# Editing an antibody against an MpsC domain protein

The target was the Na+-translocating membrane potential-generating system MpsC domain-containing protein from Oscillatoriales: MKQTNLANAEELICEQIQHIYVQQLEQELSQISCRIFDRILIFVLEGVITPPENLLNQNNHLRLVSQVRSVFDRMIQPKIQDLIEQTLNVTVIDFLCDTTIDTSRTGAIVIFEFQCRRSDLNISDDSNYN

The starting binder was an antibody Fv: VH: QVQLQESGPGLVKPSETLSLTCTVSGFDDFFLDIHWVRQAPGKGLEWLGVIRSTGKTTYNTPFTSRLTISVDTSKNQFSLKLSSVTAADTAVYYCAREDHGALLHWGQGTLVTVSS VL: EIVLTQSPDFQSVTPKEKVTITCRASQSVKRFLHWYQQKPDQSPKLLIKHASELQSGIPSRFSGSGSGTDFTLTINSLEAEDAATYYCQQSYSRRSTFGQGTKLEIK

Predicted complex (target, then binder):
């Protein structure tokens, strides 16, 4: 499998994650990094904490901001998982994710049932690459 | 399998409020983004608005003063209300479920006629 | 508002020929451009999402291409059941829009 097809899938996933955050939370992420290898996808999202969450955190409403973040992450995570499954034509068996409020960062490790090299990338052979 | 069904009165008098319901089955409503689209007879598709799974609504600009989209999460029911209707609001009204920007699942549509 | 302009508005086509429909956006929509088929008295049916991703159950004679502002739907070897109206739709903006439609008829 050419590295170009995985790089294109990584770029598409990053683009669509940004779109999810803008459409669902009106939040523009400052940076999105994504890497796929073997049966693993790793991503890091920067700038995930919304202005109201920052205000709560700065005024020591720590339990409340943690509750808000947990709800937001539960709303968003299934959409990201579905996106990954559709784009890579894989089944996700684990989605390991956490958000650090003070640094405004979400990190995740997504584990597939099988390696995504076998024939079924939904993005690779369309006219976009020639 | 996600299924959508529009319902409501087929005839509405001018100046009154058009009120439609979209019932969604086969999916958790916490993760549903539902769009409303209409089509006047012989015309193209016109996007009306969306309600996001977060509860956020966005309306097409000409409709911001007349359109309300809401959800009753206990019933998986999405509502559209369009106030002060005229004959120009006669159309087939669709609800549709979004799949990453695209409208994948559509209801069958319901014709609403605005007439005296 | 992002305006989508389709071309042509109408086309009469001989079976088995190649058909090309274009959609031009008034500003970049990246790859957030989708294509629909609508037959008389039916709901629209999603053909292609994200410019080029063919949907499950759609015949392989349909394909899409483009990014940014210029997009193309292609039907290779048109069949009689492809007589319909075709729409593009952008989901890049918070306010989605449709193109005006392209009606295909069989000669």
């Amino acid at each position: 499998m050419k590295q170009t097809n995985l790089a294109n899938a990584e770029e598409l996933i990053c683009e669509q994650i940004q779109h999810i955050y803008v459409q669902q939370l009106e939040q523009e992420l400052s940076q999105i990094s994504c890497r796929i290898f073997d049966r693993i996808l790793i991503f890091v999202l920067e700038g995930v904490i919304t202005p109201p969450e920052n205000l709560l955190n700065q005024n020591n409403h720590l339990r409340l901001v943690s509750q808000v973040r947990s709800v937001f992450d539960r709303m968003i995570q299934p959409k990201i998982q579905d996106l990954i499954e559709q784009t890579l034509n894989v089944t996700v068996i684990d989605f390991l994710c956490d958000t650090t409020i003070d640094t405004s960062r979400t990190g995740a490790i997504v584990i597939f049932e099988f390696q995504c090299r076998r024939s079924d990338l939904n993005i690779s052979d369309d006219s976009n690459y020639n | 399998q996600v299924q959508l069904q529009e319902s409501g009165p087929g005839l509405v008098k001018p100046s009154e409020t058009l009120s439609l319901t979209c019932t969604v089955s086969g999916f958790d409503d916490f993760f549903l983004d539902i769009h409303w689209v209409r089509q006047a007879p012989g015309k193209g598709l016109e996007w009306l608005g969306v309600i996001r799974s977060t509860g956020k609504t966005t309306y097409n600009t000409p409709f911001t003063s007349r359109l309300t989209i809401s959800v009753d999460t206990s019933k998986n029911q999405f509502s559209l209300k369009l106030s002060s209707v005229t004959a120009a609001d006669t159309a087939v009204y669709y609800c549709a479920r979004e799949d990453h920007g695209a409208l994948l699942h559509w209801g069958q549509g319901t014709l609403v006629t605005v007439s005296s | 508002e992002i305006v989508l302009t389709q071309s042509p508005d109408f086309q009469s086509v001989t079976p088995k020929e190649k058909v090309t429909i274009t959609c031009r956006a008034s500003q970049s929509v990246k790859r957030f451009l989708h294509w629909y088929q609508q037959k008389p008295d039916q709901s629209p049916k999603l053909l292609i999402k994200h410019a080029s991703e063919l949907q499950s159950g759609i015949p392989s004679r349909f394909s899409g291409s483009g990014s940014g502002t210029d997009f193309t739907l292609t039907i290779n070897s048109l069949e009689a059941e492809d007589a319909a109206t075709y729409y593009c739709q952008q989901s890049y903006s918070r306010r989605s829009t449709f193109g005006q439609g392209t009606k295909l008829e069989i000669k």

The site was mostly helical, with one stretch running from target E15 to Q24, another from M75 to Q86, and E26 in a loop. The antibody's heavy chain (HC) reached both stretches, while its light chain (LC) sat mainly against E15, Q16 and H19.

Antibody residues carry an HC or LC label here, and unlabelled residues are the target's. Numbering is sequential along each chain and follows no antibody scheme. All structures and outcomes are computed predictions, untested by experiment. Each round edited the best design so far, called the reference.

## The heavy chain's third and first loops

Round 1 made HC H100Y in CDR-H3, where the histidine hydrogen-bonded to D82 and rested against L83. The variant was predicted to lose a great deal of affinity. It could not be placed reliably on the target, so there were no new contacts to read. Tyrosine is longer than histidine, and its hydroxyl probably could not stand in for the ring nitrogen.

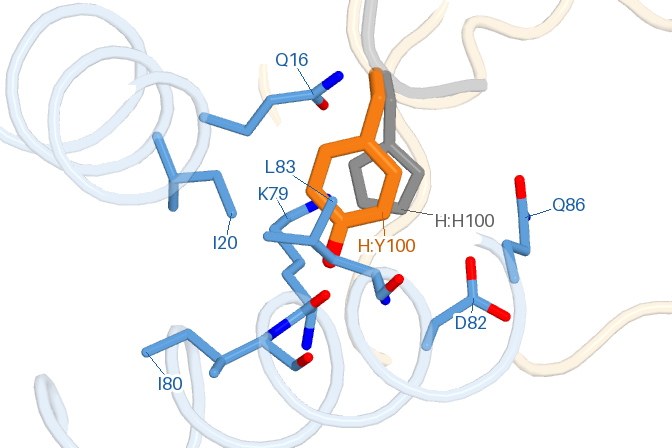
HC H100Y laid onto the earlier design's pose near D82 and L83, with the old side chain gray, the new one orange and target residues blue. In every panel, a dashed line is a polar contact in that particular model; some don't hold up in repeat predictions, and the text doesn't count them.

Round 2 tried HC D99Y next door. The aspartate hydrogen-bonded to Q86 and sat close to another negative charge, D82. As a result of the edit, predicted affinity fell sharply, and no dependable binding mode emerged. Any relief from charge repulsion was probably outweighed by the ring's bulk or the loss of the bond to Q86.

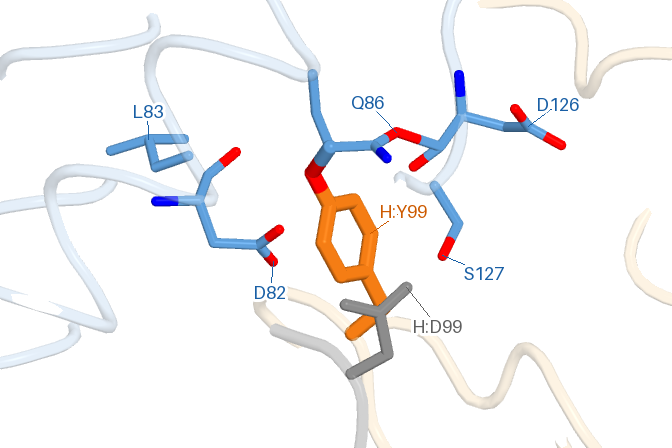
HC D99Y with target D82, L83 and Q86.

Round 3 moved to CDR-H1 with HC F31M, replacing a phenylalanine that lay against P78. The methionine form was predicted to perform better than the starting design and became the reference. It touched P78, K79 and D82, although a salt bridge between LC R31 and E15 disappeared. A flexible side chain may have followed the helix surface more closely than a rigid ring could.

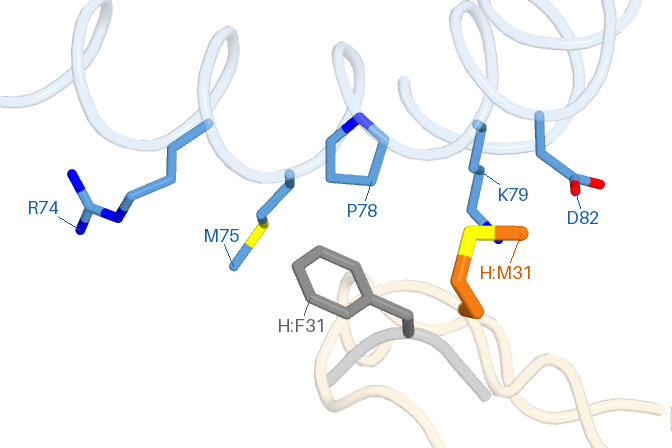
HC F31M with target P78, K79 and D82.

Round 4 introduced HC H100F, again replacing the histidine that met D82 and L83. Relative to the reference, the edit made the modelled interaction far weaker, and the antibody's position became uncertain. Phenylalanine keeps a flat ring but cannot hydrogen-bond to D82, which suggested that aromatic character alone was not enough.

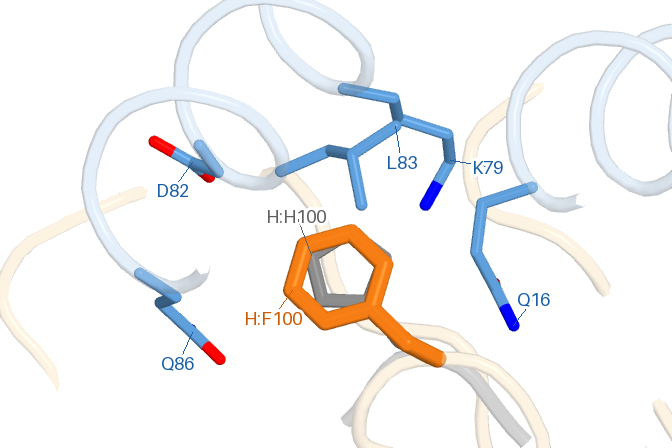
HC H100F with target D82, L83 and Q86.

Round 5 made HC D33W in CDR-H1. The aspartate formed a hydrogen bond with Q24 and a salt bridge with K79. The variant was expected to lose much of its affinity, and it yielded no trustworthy complex. A large, neutral indole was probably a poor substitute for a small acid paired with lysine.

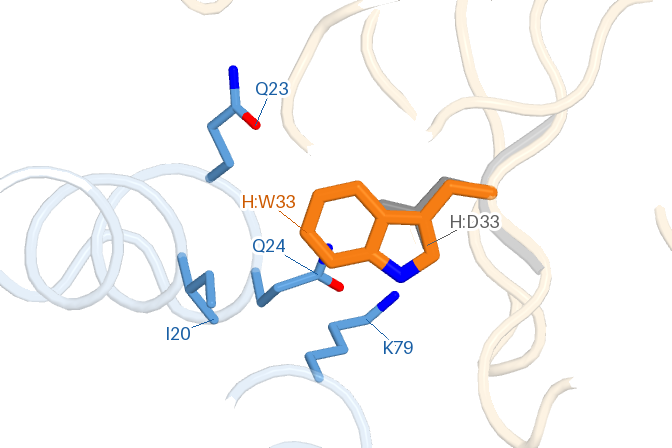
HC D33W laid onto the earlier design's pose, with target Q23, Q24 and K79.

## The light chain's second and third loops

Round 6 tested LC E53T in CDR-L2, where the glutamate had no consistent contact with the target. Predicted affinity held about level, and the edit was not carried forward. The threonine only grazed N122 and D125, outside the main site, so neither side chain seemed to contribute much.

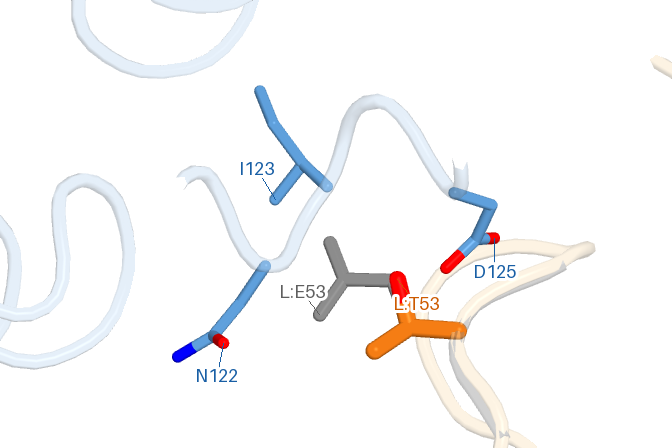
LC E53T near target N122 and D125, with the old binder laid onto the new pose.

Round 7 made LC S91F in CDR-L3, where the serine hydrogen-bonded to H19 through its backbone. This form was predicted to perform far worse than the reference. The backbone bond survived and the ring lay against Q23, while LC R31 regained its salt bridge with E15 and LC R94 met E26. But HC R52 and HC T54 lost their packing against Q24, and HC S53 lost a hydrogen bond to K79. The added bulk may have shifted the heavy chain, costing more than the new contacts returned.

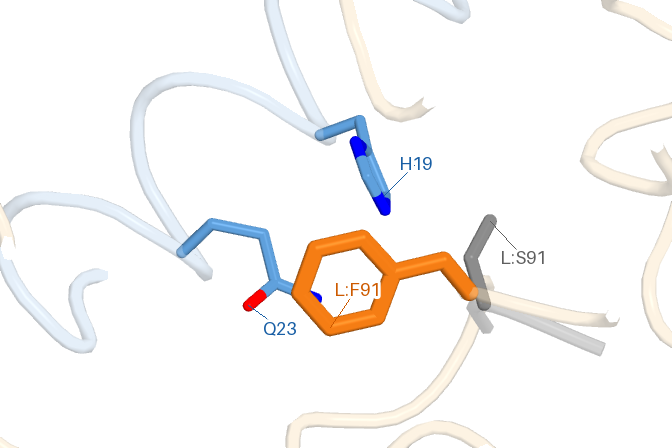
LC S91F with target H19 and Q23.

## Around D82, E26 and H19

Round 8 tried HC H100L at the histidine that bonded to D82 and leaned on L83. The edit made the computed interaction weaker than the reference's. Leucine kept the L83 contact but not the hydrogen bond, and the return of the salt bridge from LC R31 to E15 did not make up the difference. The loss was smaller than with either aromatic replacement, suggesting that leucine fitted the space but did only part of histidine's job.

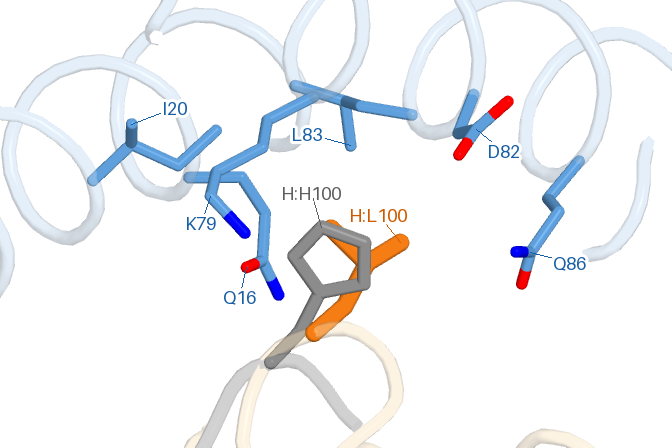
HC H100L with target K79, D82 and L83.

Round 9 made HC K56R in CDR-H2, where the lysine lay against E26 and formed a salt bridge with it. The variant was predicted to keep roughly the affinity of the reference, which stayed unchanged. Arginine preserved those contacts and added a hydrogen bond to the Q23 backbone. That bond apparently brought little net benefit.

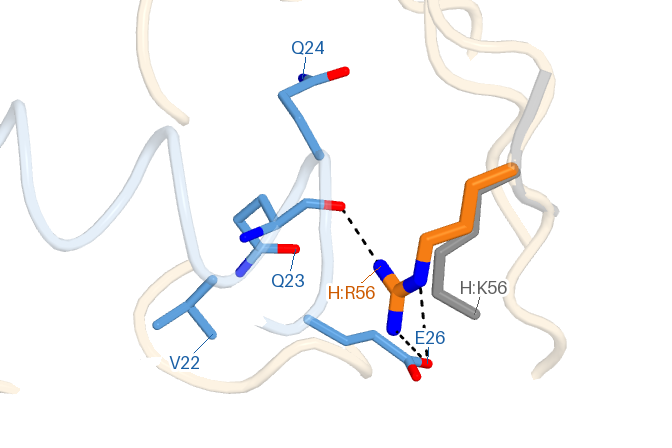
HC K56R with target Q23 and E26.

Round 10 introduced LC S91T at the serine whose backbone bonded to H19. With this edit, predicted affinity decreased. Threonine made the same bond, so the contacts did not explain the result. Taken with the phenylalanine variant, it hinted that there was little room here, even for an extra methyl group.

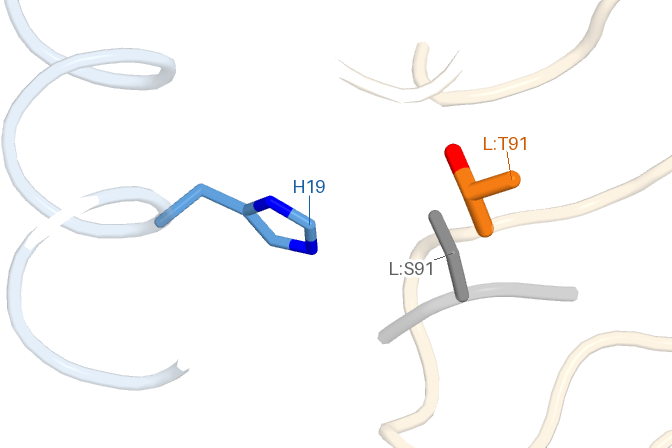
LC S91T with target H19.

## The heavy chain's second and third loops

Round 11 made HC R52P in CDR-H2. The arginine hydrogen-bonded to Q23 and lay along both Q23 and Q24. The proline form performed far worse than the reference in the prediction, with no convincing placement on the target. Proline has neither arginine's reach nor its hydrogen-bond donors, and its constrained backbone may also have distorted the loop.

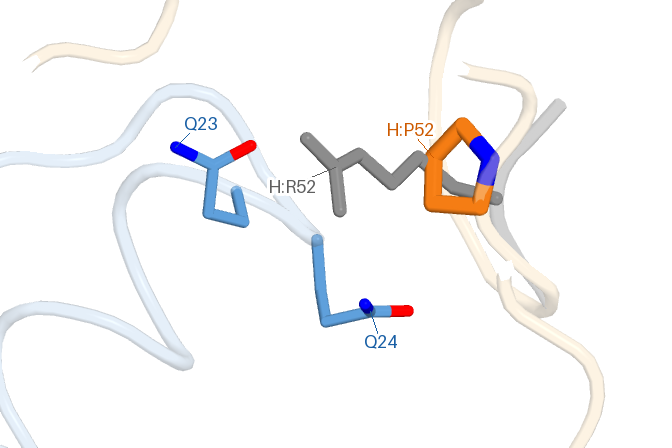
HC R52P with target Q23 and Q24.

Round 12 tested HC D99T, replacing the aspartate that bonded to Q86 beside the like-charged D82. Relative to the reference, the modelled interaction weakened. Threonine merely brushed D82 and Q86. Both neutral replacements had now lost ground, so the bond to Q86 was probably worth more than the nearby charge cost.

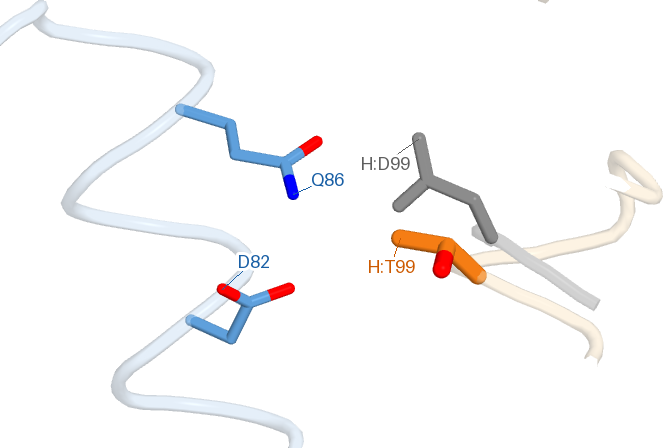
HC D99T with target D82 and Q86.

Round 13 made HC K56S, at the lysine that touched E26 and paired with its charge. The variant was predicted to gain affinity and became the reference, with HC F31M still in place. The serine itself made no lasting contact. Elsewhere, HC R52 gained a hydrogen bond to the Q23 backbone, and LC R94 gained bonds to the backbones of V22 and Q23. A long, positive side chain here, whether lysine or arginine, may have crowded or repelled these arginines, while serine let them settle.

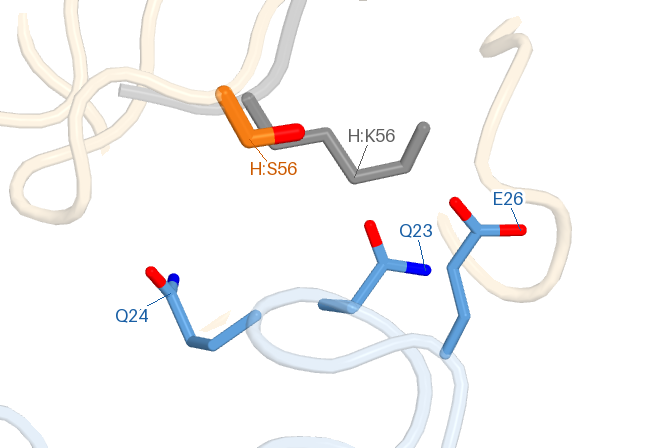
HC K56S with target Q23, Q24 and E26.

Round 14 tried HC H100T, replacing the histidine in contact with D82 and L83. Computed affinity dropped steeply as a result, and the complex had no well-defined arrangement. Threonine can donate a hydrogen bond, but it was probably too short to reach D82 while also covering L83.

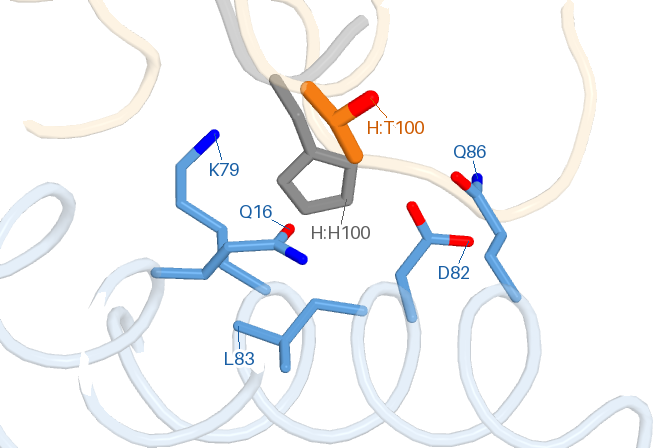
HC H100T with target D82, L83 and Q86.

## Beside P78 and Q23

Round 15 made HC F30S in CDR-H1, where the reference's phenylalanine rested on P78. The serine form was predicted to perform on a par with the reference and was not kept. Serine scarcely reached P78, but HC M31, which had by then lost its packing there, took it up again. The neighbour may have compensated for the missing ring.

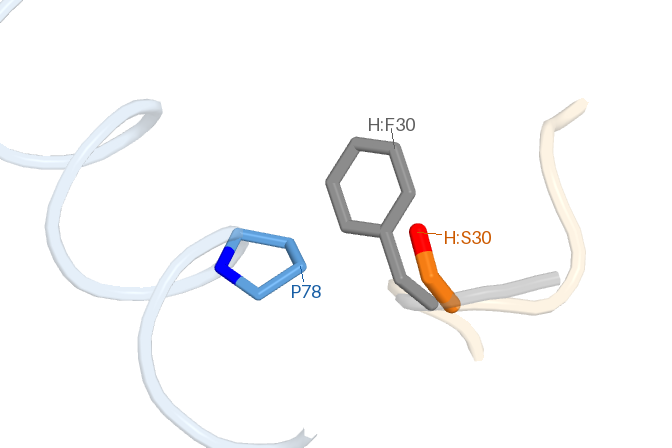
HC F30S with target P78.

Round 16 introduced LC R94S in CDR-L3. The arginine hydrogen-bonded to the backbones of V22 and Q23, lay against Q23 and E26, and formed a salt bridge with E26. The edit made the predicted interaction far weaker than the reference's. Serine kept only a glancing contact with Q23, and a new backbone hydrogen bond from HC F30 to K79 did not offset the loss. Arginine's length, charge and donor groups probably suited this spot, where a helix gave way to a loop bearing an acid.

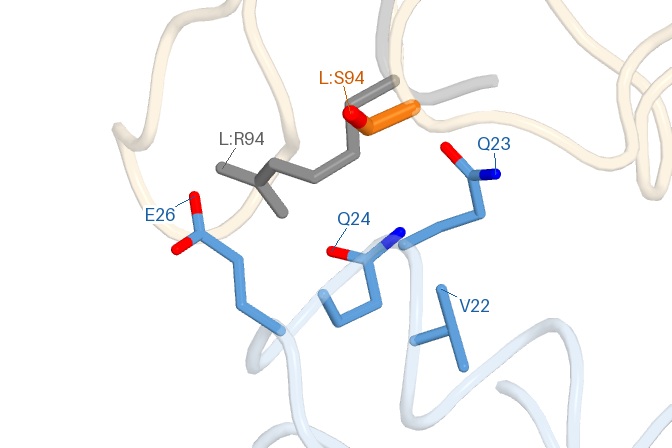
LC R94S with target V22, Q23 and E26.

## The whole interface

The best design carried HC F31M/K56S and was predicted to bind far better than the starting antibody: VH: QVQLQESGPGLVKPSETLSLTCTVSGFDDFMLDIHWVRQAPGKGLEWLGVIRSTGSTTYNTPFTSRLTISVDTSKNQFSLKLSSVTAADTAVYYCAREDHGALLHWGQGTLVTVSS VL: EIVLTQSPDFQSVTPKEKVTITCRASQSVKRFLHWYQQKPDQSPKLLIKHASELQSGIPSRFSGSGSGTDFTLTINSLEAEDAATYYCQQSYSRRSTFGQGTKLEIK

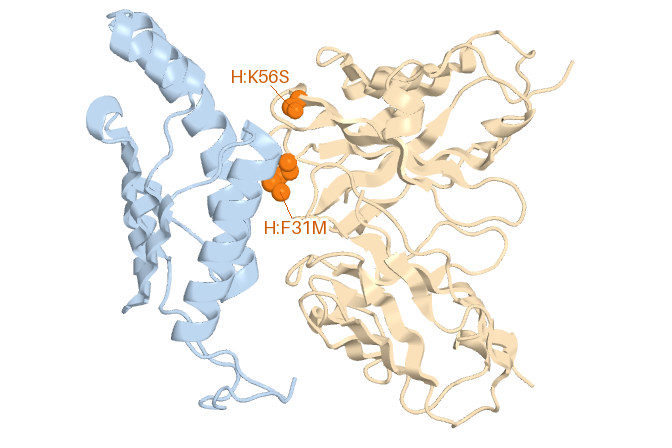
The final complex, with the target pale blue, the binder pale orange and the side chains of HC F31M/K56S as orange spheres.

On the helix bearing K79, D82 and Q86, the predictions favored polar side chains of modest size. HC H100 combined a hydrogen bond to D82 with packing against L83, and tyrosine, phenylalanine, leucine and threonine all fell short of it. HC D33 supplied an acid for K79, and HC D99 supplied an acceptor for Q86 despite the like charge nearby. Around V22 to E26, the predictions favored the long, hydrogen-bonding arginines HC R52 and LC R94, though each was compared with only one substitute.

The predicted gains came from a flexible, hydrophobic methionine at HC 31 and a small, neutral serine at HC 56, while HC 30 and LC 53 tolerated the edits tried. The predictions argued against large rings at HC 33, HC 99 and HC 100, proline at HC 52, shortening LC R94 and enlarging LC S91. They also favored judging an edit across the whole interface, since a side chain could add a contact while the design got worse, or give up a salt bridge while it improved.